Interviewer: The target is a plastocyanin-like domain-containing protein from Sistotremastrum.

Target sequence: MPSLTTAYEVLLEVTNDTSDPITVEILREGIVWNSGPVILLRPHEGLTLILEAGSTYKYTFKNTNARVANVKVRSWRDLNLGVMDVFPSTMPSRMPGIGAVTVQPVEGVTINYIHRDVRSCPPS

Starting minibinder: SRLRDYLAVLESLPATVTRLRNGYRIRFTADRPFRDPSGRRLGEIVVYLDRRGRVLAIPERPQ

The predicted pose of the binder on its target:
């Protein structure tokens, strides 16, 4: 843990280095994590996310293949994250259950993939 | 800081504020003299804020 007592900002620079659009939902911390802005990120577009160093932030990434990734970030330094880091071409196939796969593509970033049953089962 | 550099430039530009469910989106009209911290040229500047006015995100769209 850094010993700094002064709050400072770090940047998470997200780049869509894929050929498909994705959305990034910014979750707001409160009593529970709840919905915030949803930002479309077309191929080659970037998004700078502003974080307080050492605080936890959550984002939901969705791609055109209905895959959902919950991205949790806690960092004391600037980070770069490509959409290919979130949805790699070799990403594990559909997982049974919810939130079964967790990966850490770079230090400070933890990703939990959500598999939703899109068949006739109720989504709620 | 880099955020302060963004804010200083944005305060001089015409702005349109849109209320969102849990925050605000501010769109600034810029002619093209503005660059982000990485040096990329920005044609339209959009900033997402939370309900307290804290900056959450700045989309970067290369031209």
């Amino acid at each position: 843990m850094p010993s700094l007592t002064t709050a400072y900002e770090v940047l998470l620079e997200v780049t869509n280095d894929t050929s498909d659009p994705i959305t990034v939902e910014i979750l707001r911390e409160g009593i529970v994590w709840n919905s915030g802005p949803v930002i479309l990120l077309r191929p080659h577009e970037g998004l700078t996310l502003i974080l307080e160093a050492g605080s936890t932030y959550k984002y939901t990434f969705k791609n055109t293949n209905a895959r959902v990734a919950n991205v949790k970030v806690r960092s004391w330094r600037d980070l770069n994250l490509g959409v290919m880091d979130v949805f790699p071409s070799t990403m594990p196939s559909r997982m049974p259950g919810i939130g079964a796969v967790t990966v850490q593509p770079v230090e400070g970033v933890t990703i939990n993939y959500i598999h939703r049953d899109v068949r006739s089962c109720p989504p709620s | 800081s880099r955020l302060r550099d963004y804010l200083a430039v944005l305060e001089s530009l015409p702005a349109t504020v849109t209320r969102l469910r849990n925050g605000y989106r501010i769109r600034f009209t810029a002619d093209r003299p503005f660059r982000d911290p990485s040096g990329r040229r920005l044609g339209e500047i959009v900033v997402y804020l939370d309900r307290r006015g804290r900056v959450l995100a700045i989309p970067e769209r290369p031209q």

All structures and effects here come from comparing computed predictions, not from measurements.

Does the binder with Leu20 to Val and Asp50 to Glu retain less affinity than the start?

Designer: Yes, it is predicted to retain less. Binder loop residue Leu20 rests on target Pro37, while Asp50, in strand 3, grazes target Arg28. The variant cannot be placed reliably, so the cause is unclear. The start remains the running best.

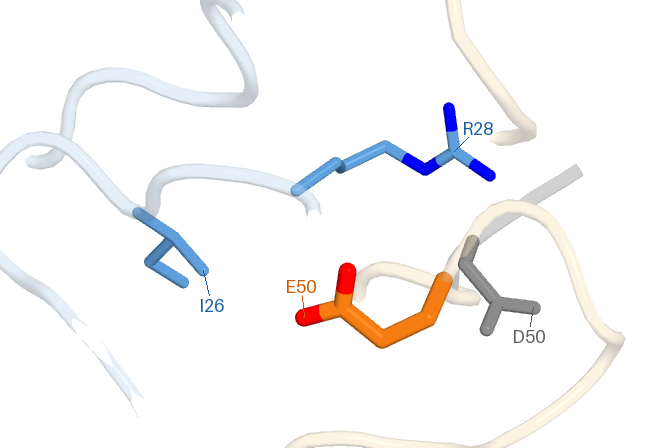
Asp50 to Glu, overlaid on the earlier pose, with the old side chain gray, the new orange, and target Ile26 and Arg28 blue. In every panel, a dashed line is a polar contact in that particular model; the text counts only contacts that most of the models share.

Interviewer: Is Arg2 to Glu a neutral mutation?

Designer: No, it is predicted to be detrimental and is dropped. Arg2, in the binder's first helix, lies against target Leu11. Glutamate shortens the side chain and reverses its charge, but its contacts are uncertain.

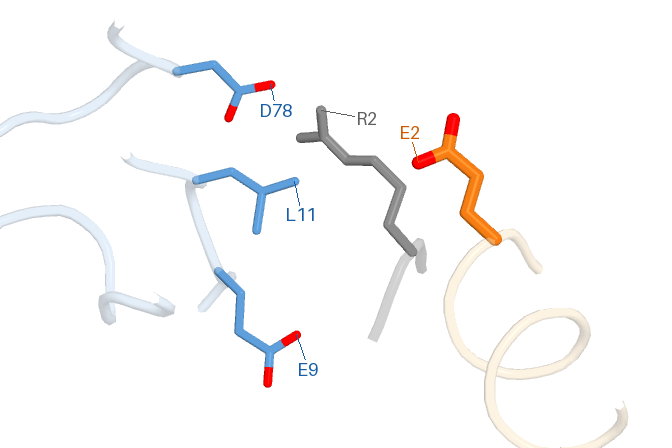
Arg2 to Glu, overlaid on the earlier pose near target Glu9, Leu11 and Asp78.

Interviewer: Do Ile58 to His and Arg61 to His improve, impair or maintain binding?

Designer: They likely impair it, so neither stays. In binder strand 4, Ile58 shares a backbone hydrogen bond with target Thr48, and Arg61 forms a salt bridge with target Glu45. No dependable pose emerges to show what the histidines do.

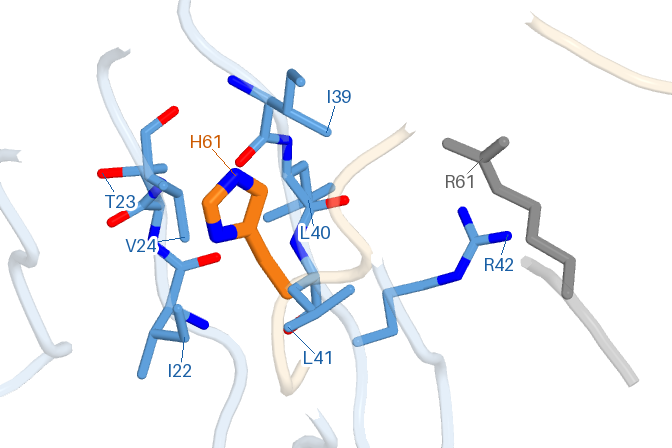
Arg61 to His, overlaid on the earlier pose near target Leu40, Leu41 and Arg42.

Interviewer: What do Ile58 to Tyr and Arg61 to Lys do?

Designer: They weaken predicted binding, and the start stands. Lysine preserves the positive charge, yet that is not enough alongside the bulky tyrosine. Placement is again uncertain, and neither mutation can be singled out.

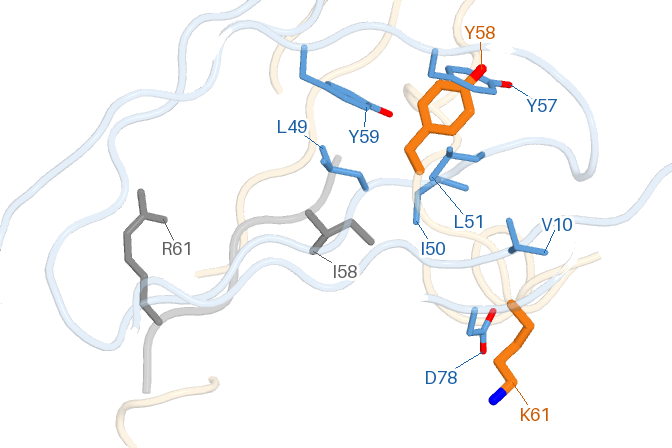
Ile58 to Tyr and Arg61 to Lys, overlaid on the earlier pose, with target Leu49, Ile50 and Leu51.

Interviewer: Does the variant with Ser38 to Arg and Pro59 to Gln retain less affinity?

Designer: No, it is predicted to hold far more and becomes the running best. Binder Gln59 keeps proline's contact with target Leu47 and adds hydrogen bonds to target Glu45 and the Leu40 backbone. Binder Leu3 also reaches target Ile50, though Glu60 loses its backbone bond to target Gly46. Loop position 38 has no consistent contact either way, so glutamine's amide is a plausible explanation, but this round doesn't isolate it.

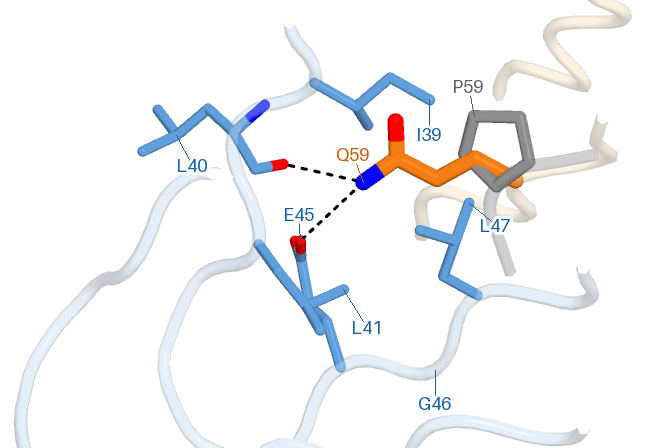
Pro59 to Gln beside target Leu40, Glu45 and Leu47.

Interviewer: Are Ala57 to Gly and Glu60 to Asp neutral?

Designer: No, they are detrimental in the model and are discarded. In binder strand 4, glycine gives up alanine's light contacts with target Ile26, Ile39 and Leu47, while Asp60 restores the backbone bond to target Gly46. The missing methyl group and a floppier strand may outweigh that gain.

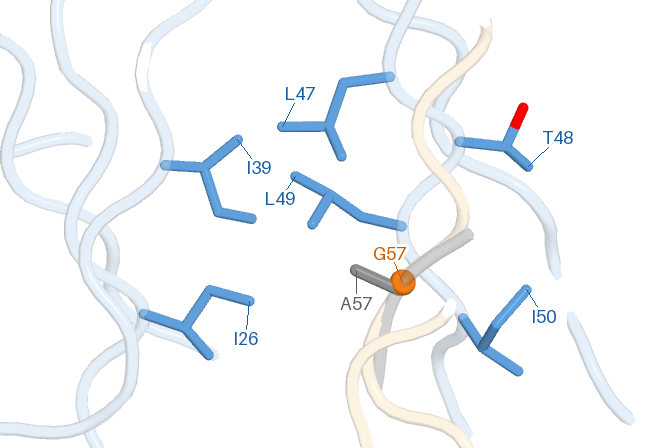
Ala57 to Gly among target Ile26, Ile39, Leu47 and Leu49.

Interviewer: What is your estimate for Leu3 to Gln with Leu56 to Ile?

Designer: They likely impair binding, so both leucines stay. Binder Gln3 hydrogen-bonds to target Glu9 but loses leucine's packing against target Ile50. Binder Ile56 keeps its backbone bond to Ile50 and adds contact with target Ile26. The helix's lost hydrophobic contact may be the cost.

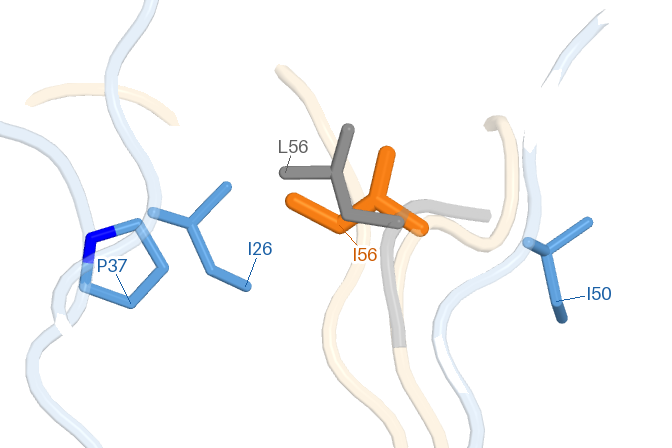
Leu56 to Ile near target Ile26, Pro37 and Ile50.

Interviewer: What does Val55 to Glu do to binding?

Designer: It greatly weakens predicted binding, and valine stays. This binder loop residue still leans on target Ile50, but now brings a negative charge near target Glu9, which suggests repulsion.

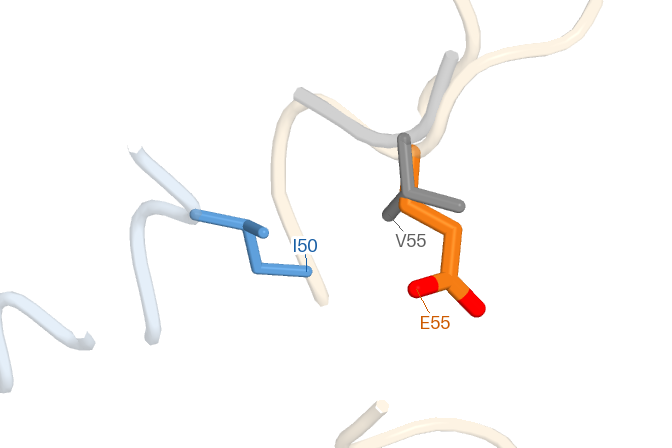
Val55 to Glu beside target Ile50.

Interviewer: Do Arg21 to Leu and Ile58 to Glu leave less affinity than the running best?

Designer: Yes, far less is predicted, and both are dropped. Binder loop position 21 makes no lasting contact before or after. Binder Glu58 keeps the backbone bond to target Thr48, but Leu3 comes away from target Ile50. A charge may be poorly tolerated along this paired strand, though the contacts don't establish that.

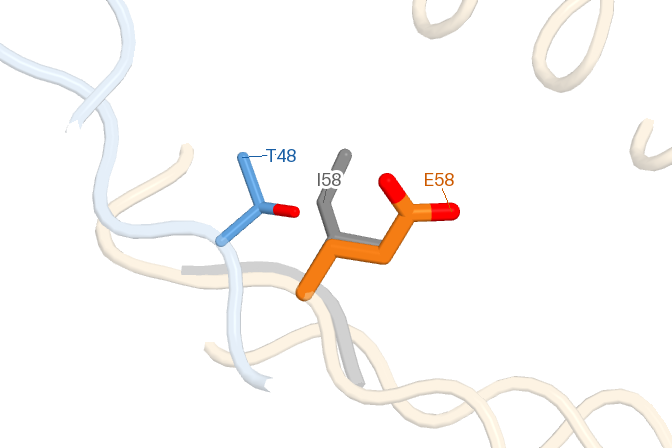
Ile58 to Glu beside target Thr48.

Interviewer: Is Asn22 to Thr with Val46 to Ile a neutral change?

Designer: No, it is predicted to be beneficial and gives the new running best. Binder loop residue 22 trades a hydrogen bond to the target's Ser35 backbone for packing against Gly36. Binder Glu60 regains its backbone bond to target Gly46, and Arg61 its salt bridge with target Glu45. Binder position 46, in strand 3, has no steady partner on the target but could contribute through internal packing.

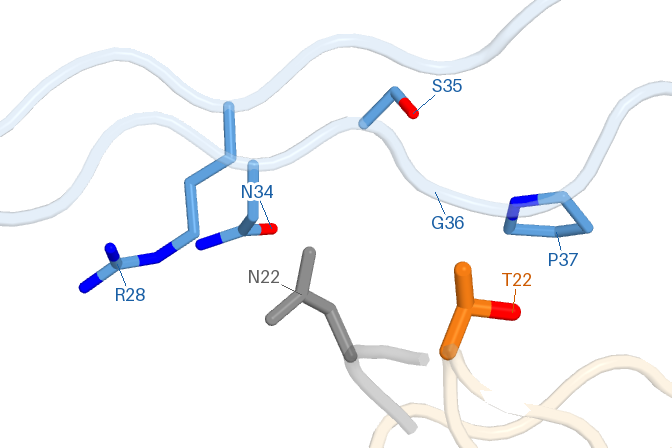
Asn22 to Thr near target Ser35, Gly36 and Pro37.

Interviewer: Would Leu56 to Phe and Arg61 to Tyr improve, impair or maintain binding?

Designer: They likely impair it and aren't kept. Binder Phe56 adds contact with target Ile26, but Tyr61 only brushes target Glu45, losing the salt bridge. Binder Gln59 also loses its hydrogen bond to Glu45. Either mutation could be responsible.

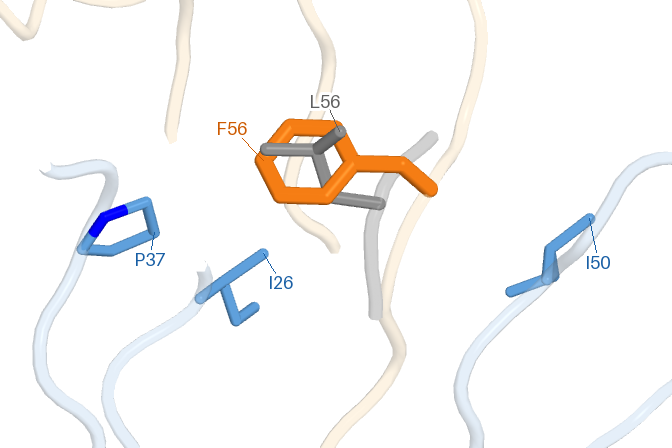
Leu56 to Phe near target Ile26, Pro37 and Ile50.

Interviewer: What does Arg61 to Phe do alone?

Designer: Nothing notable; predicted binding holds about steady, and arginine stays. The ring still lies against target Glu45, giving up the salt bridge but also removing a positive charge near target Arg42. Those effects may cancel, so the bridge seems dispensable.

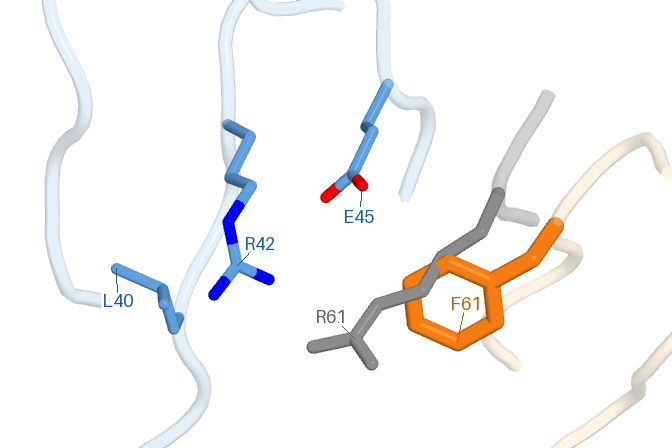
Arg61 to Phe near target Leu40, Arg42 and Glu45.

Interviewer: Does the Tyr48 to Trp variant retain less affinity?

Designer: No, it is expected to hold more and becomes the running best. From binder strand 3, both rings cover target Pro37 and Ile39, but the larger indole probably fits that nonpolar patch better. Elsewhere, binder Phe34 settles against target Leu11 and Thr48, and binder Arg2 switches its salt bridge from target Asp78 to Glu13.

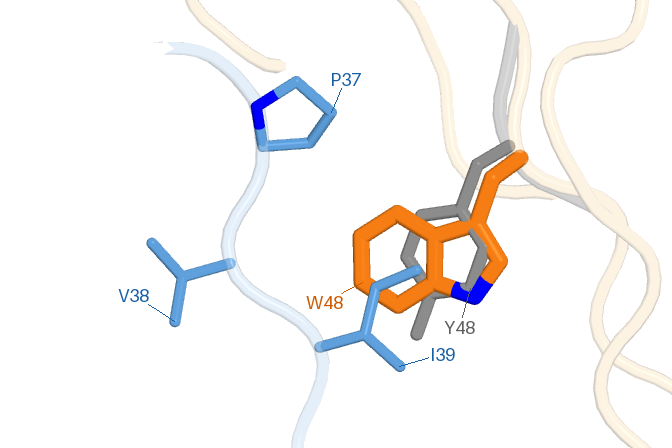
Tyr48 to Trp beside target Pro37, Val38 and Ile39.

Interviewer: Are Leu10 to Met and Val55 to Ile neutral?

Designer: No, they are predicted to be highly detrimental and are discarded. Binder helix position 10 has no regular target contact, and position 55 only skims target Ile50 with either residue. Binder Leu3 loses target Ile50, and Phe34 loses target Leu11 and Thr48, but the local contacts don't explain why.

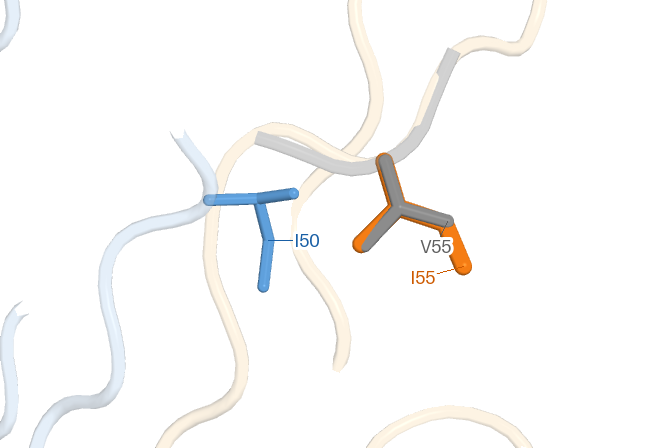
Val55 to Ile beside target Ile50.

Interviewer: What do you expect from Gln59 to Met with Glu60 to Asp?

Designer: They likely impair binding, so neither carries forward. Binder Met59 still touches target Leu47 but cannot reproduce the amide's hydrogen bonds to target Leu40 and Glu45. Binder Asp60 loses the backbone bond to target Gly46. Both losses could matter.

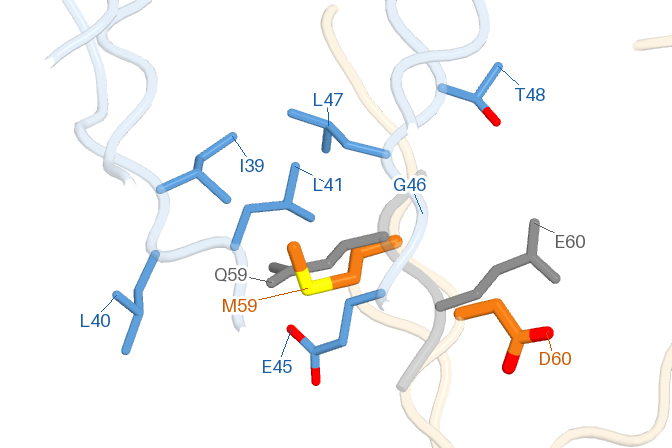
Gln59 to Met and Glu60 to Asp near target Leu40, Glu45, Gly46 and Leu47.

Interviewer: What does Ala57 to Tyr do to binding?

Designer: It sharply weakens modelled binding, and alanine stays. Alanine nestles against target Leu49, whereas tyrosine reaches target Ile26, Pro37, Ile39 and Leu47. The binder shifts, and its Thr22 and Phe34 lose contacts, suggesting the ring is too large for this space.

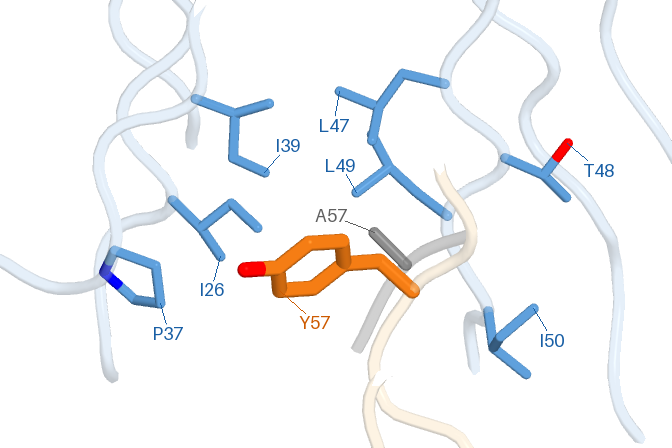
Ala57 to Tyr among target Ile26, Pro37, Ile39 and Leu47.

Interviewer: Do Leu3 to Glu and Ala57 to Met leave less affinity?

Designer: Yes, far less by prediction, so both are dropped. Binder Glu3 abandons the packing on target Glu9 and Ile50 and puts a like charge near Glu9. Binder Met57 extends beyond target Leu49 to Ile26, Ile39 and Leu47. Repulsion and crowding are both plausible.

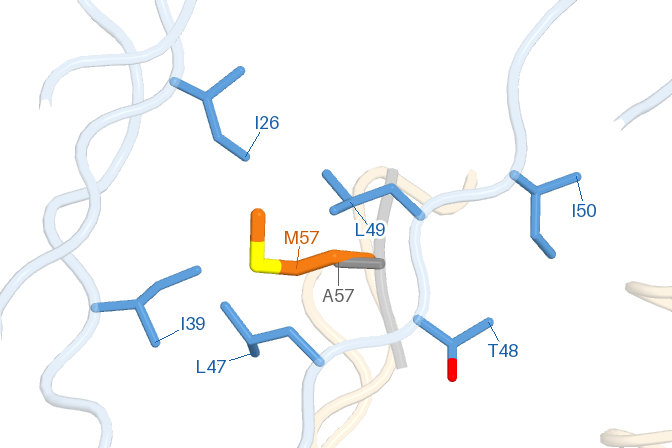
Ala57 to Met among target Ile26, Ile39, Leu47 and Leu49.

Interviewer: Is Leu56 to Phe with Ala57 to Val neutral?

Designer: No, it is strongly detrimental in the model, and the running best stands. Binder Phe56 adds target Ile26 to its contacts, and Val57 adds target Ile39 and Leu47, while binder Arg2 loses its salt bridge with target Glu13. The extra bulk may keep the strand from seating well.

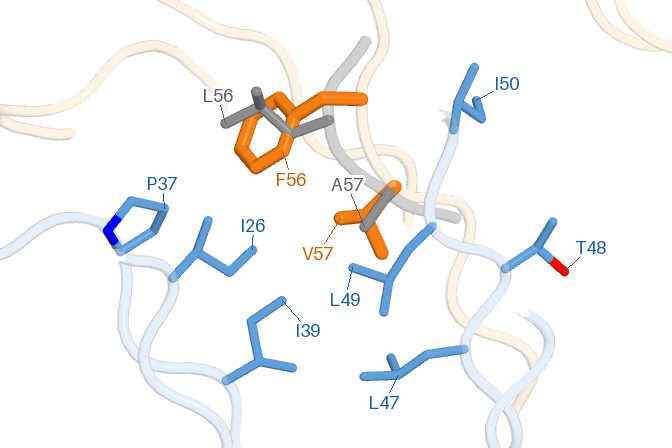
Leu56 to Phe and Ala57 to Val near target Ile26, Ile39, Leu47 and Leu49.

Interviewer: Which design is best overall?

Designer: The one carrying Asn22 to Thr, Ser38 to Arg, Val46 to Ile, Tyr48 to Trp and Pro59 to Gln. It is predicted to bind far better than the start, with a confidently modelled interface.

Final sequence: SRLRDYLAVLESLPATVTRLRTGYRIRFTADRPFRDPRGRRLGEIIVWLDRRGRVLAIQERPQ

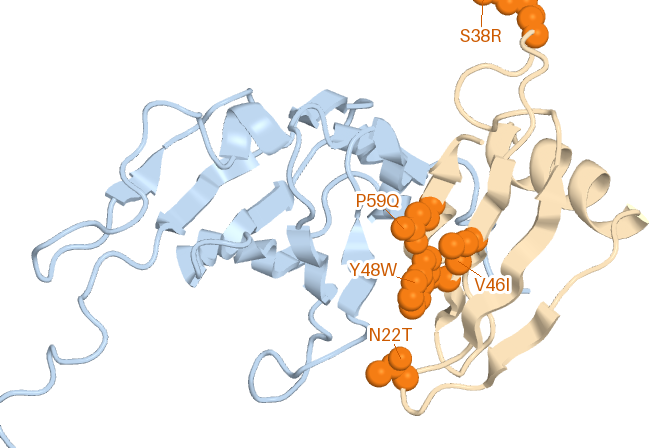
The final complex, with the target pale blue, the binder pale orange and mutated side chains as orange spheres.

Interviewer: What does this target want from a binder?

Designer: The predictions favor strand pairing, with binder Leu56, Ile58 and Glu60 bonded through their backbones to target Ile50, Thr48 and Gly46. Between them, they favor a small alanine at 57 against target Leu49, and glutamine at 59 for hydrogen bonds to target Leu40 and Glu45. Binder position 61 accepts arginine or phenylalanine.

Around that strand, the favored binder puts a large aromatic, Trp48, on target Pro37 and Ile39, and a compact Thr22 on target Gly36 and Pro37. Its hydrophobic Leu3 and Phe34 cover target Ile50 and Leu11, while its Arg2 and Arg35 pair with target Glu13.

The predictions argue against glutamate at binder positions 2 and 55, and tyrosine at 57. From paired mutations, they also caution against glutamate at 3 or 58, aspartate at 60, replacing Leu56, and glycine, valine or methionine at 57. Added hydrophobic contacts alone do not ensure better predicted binding.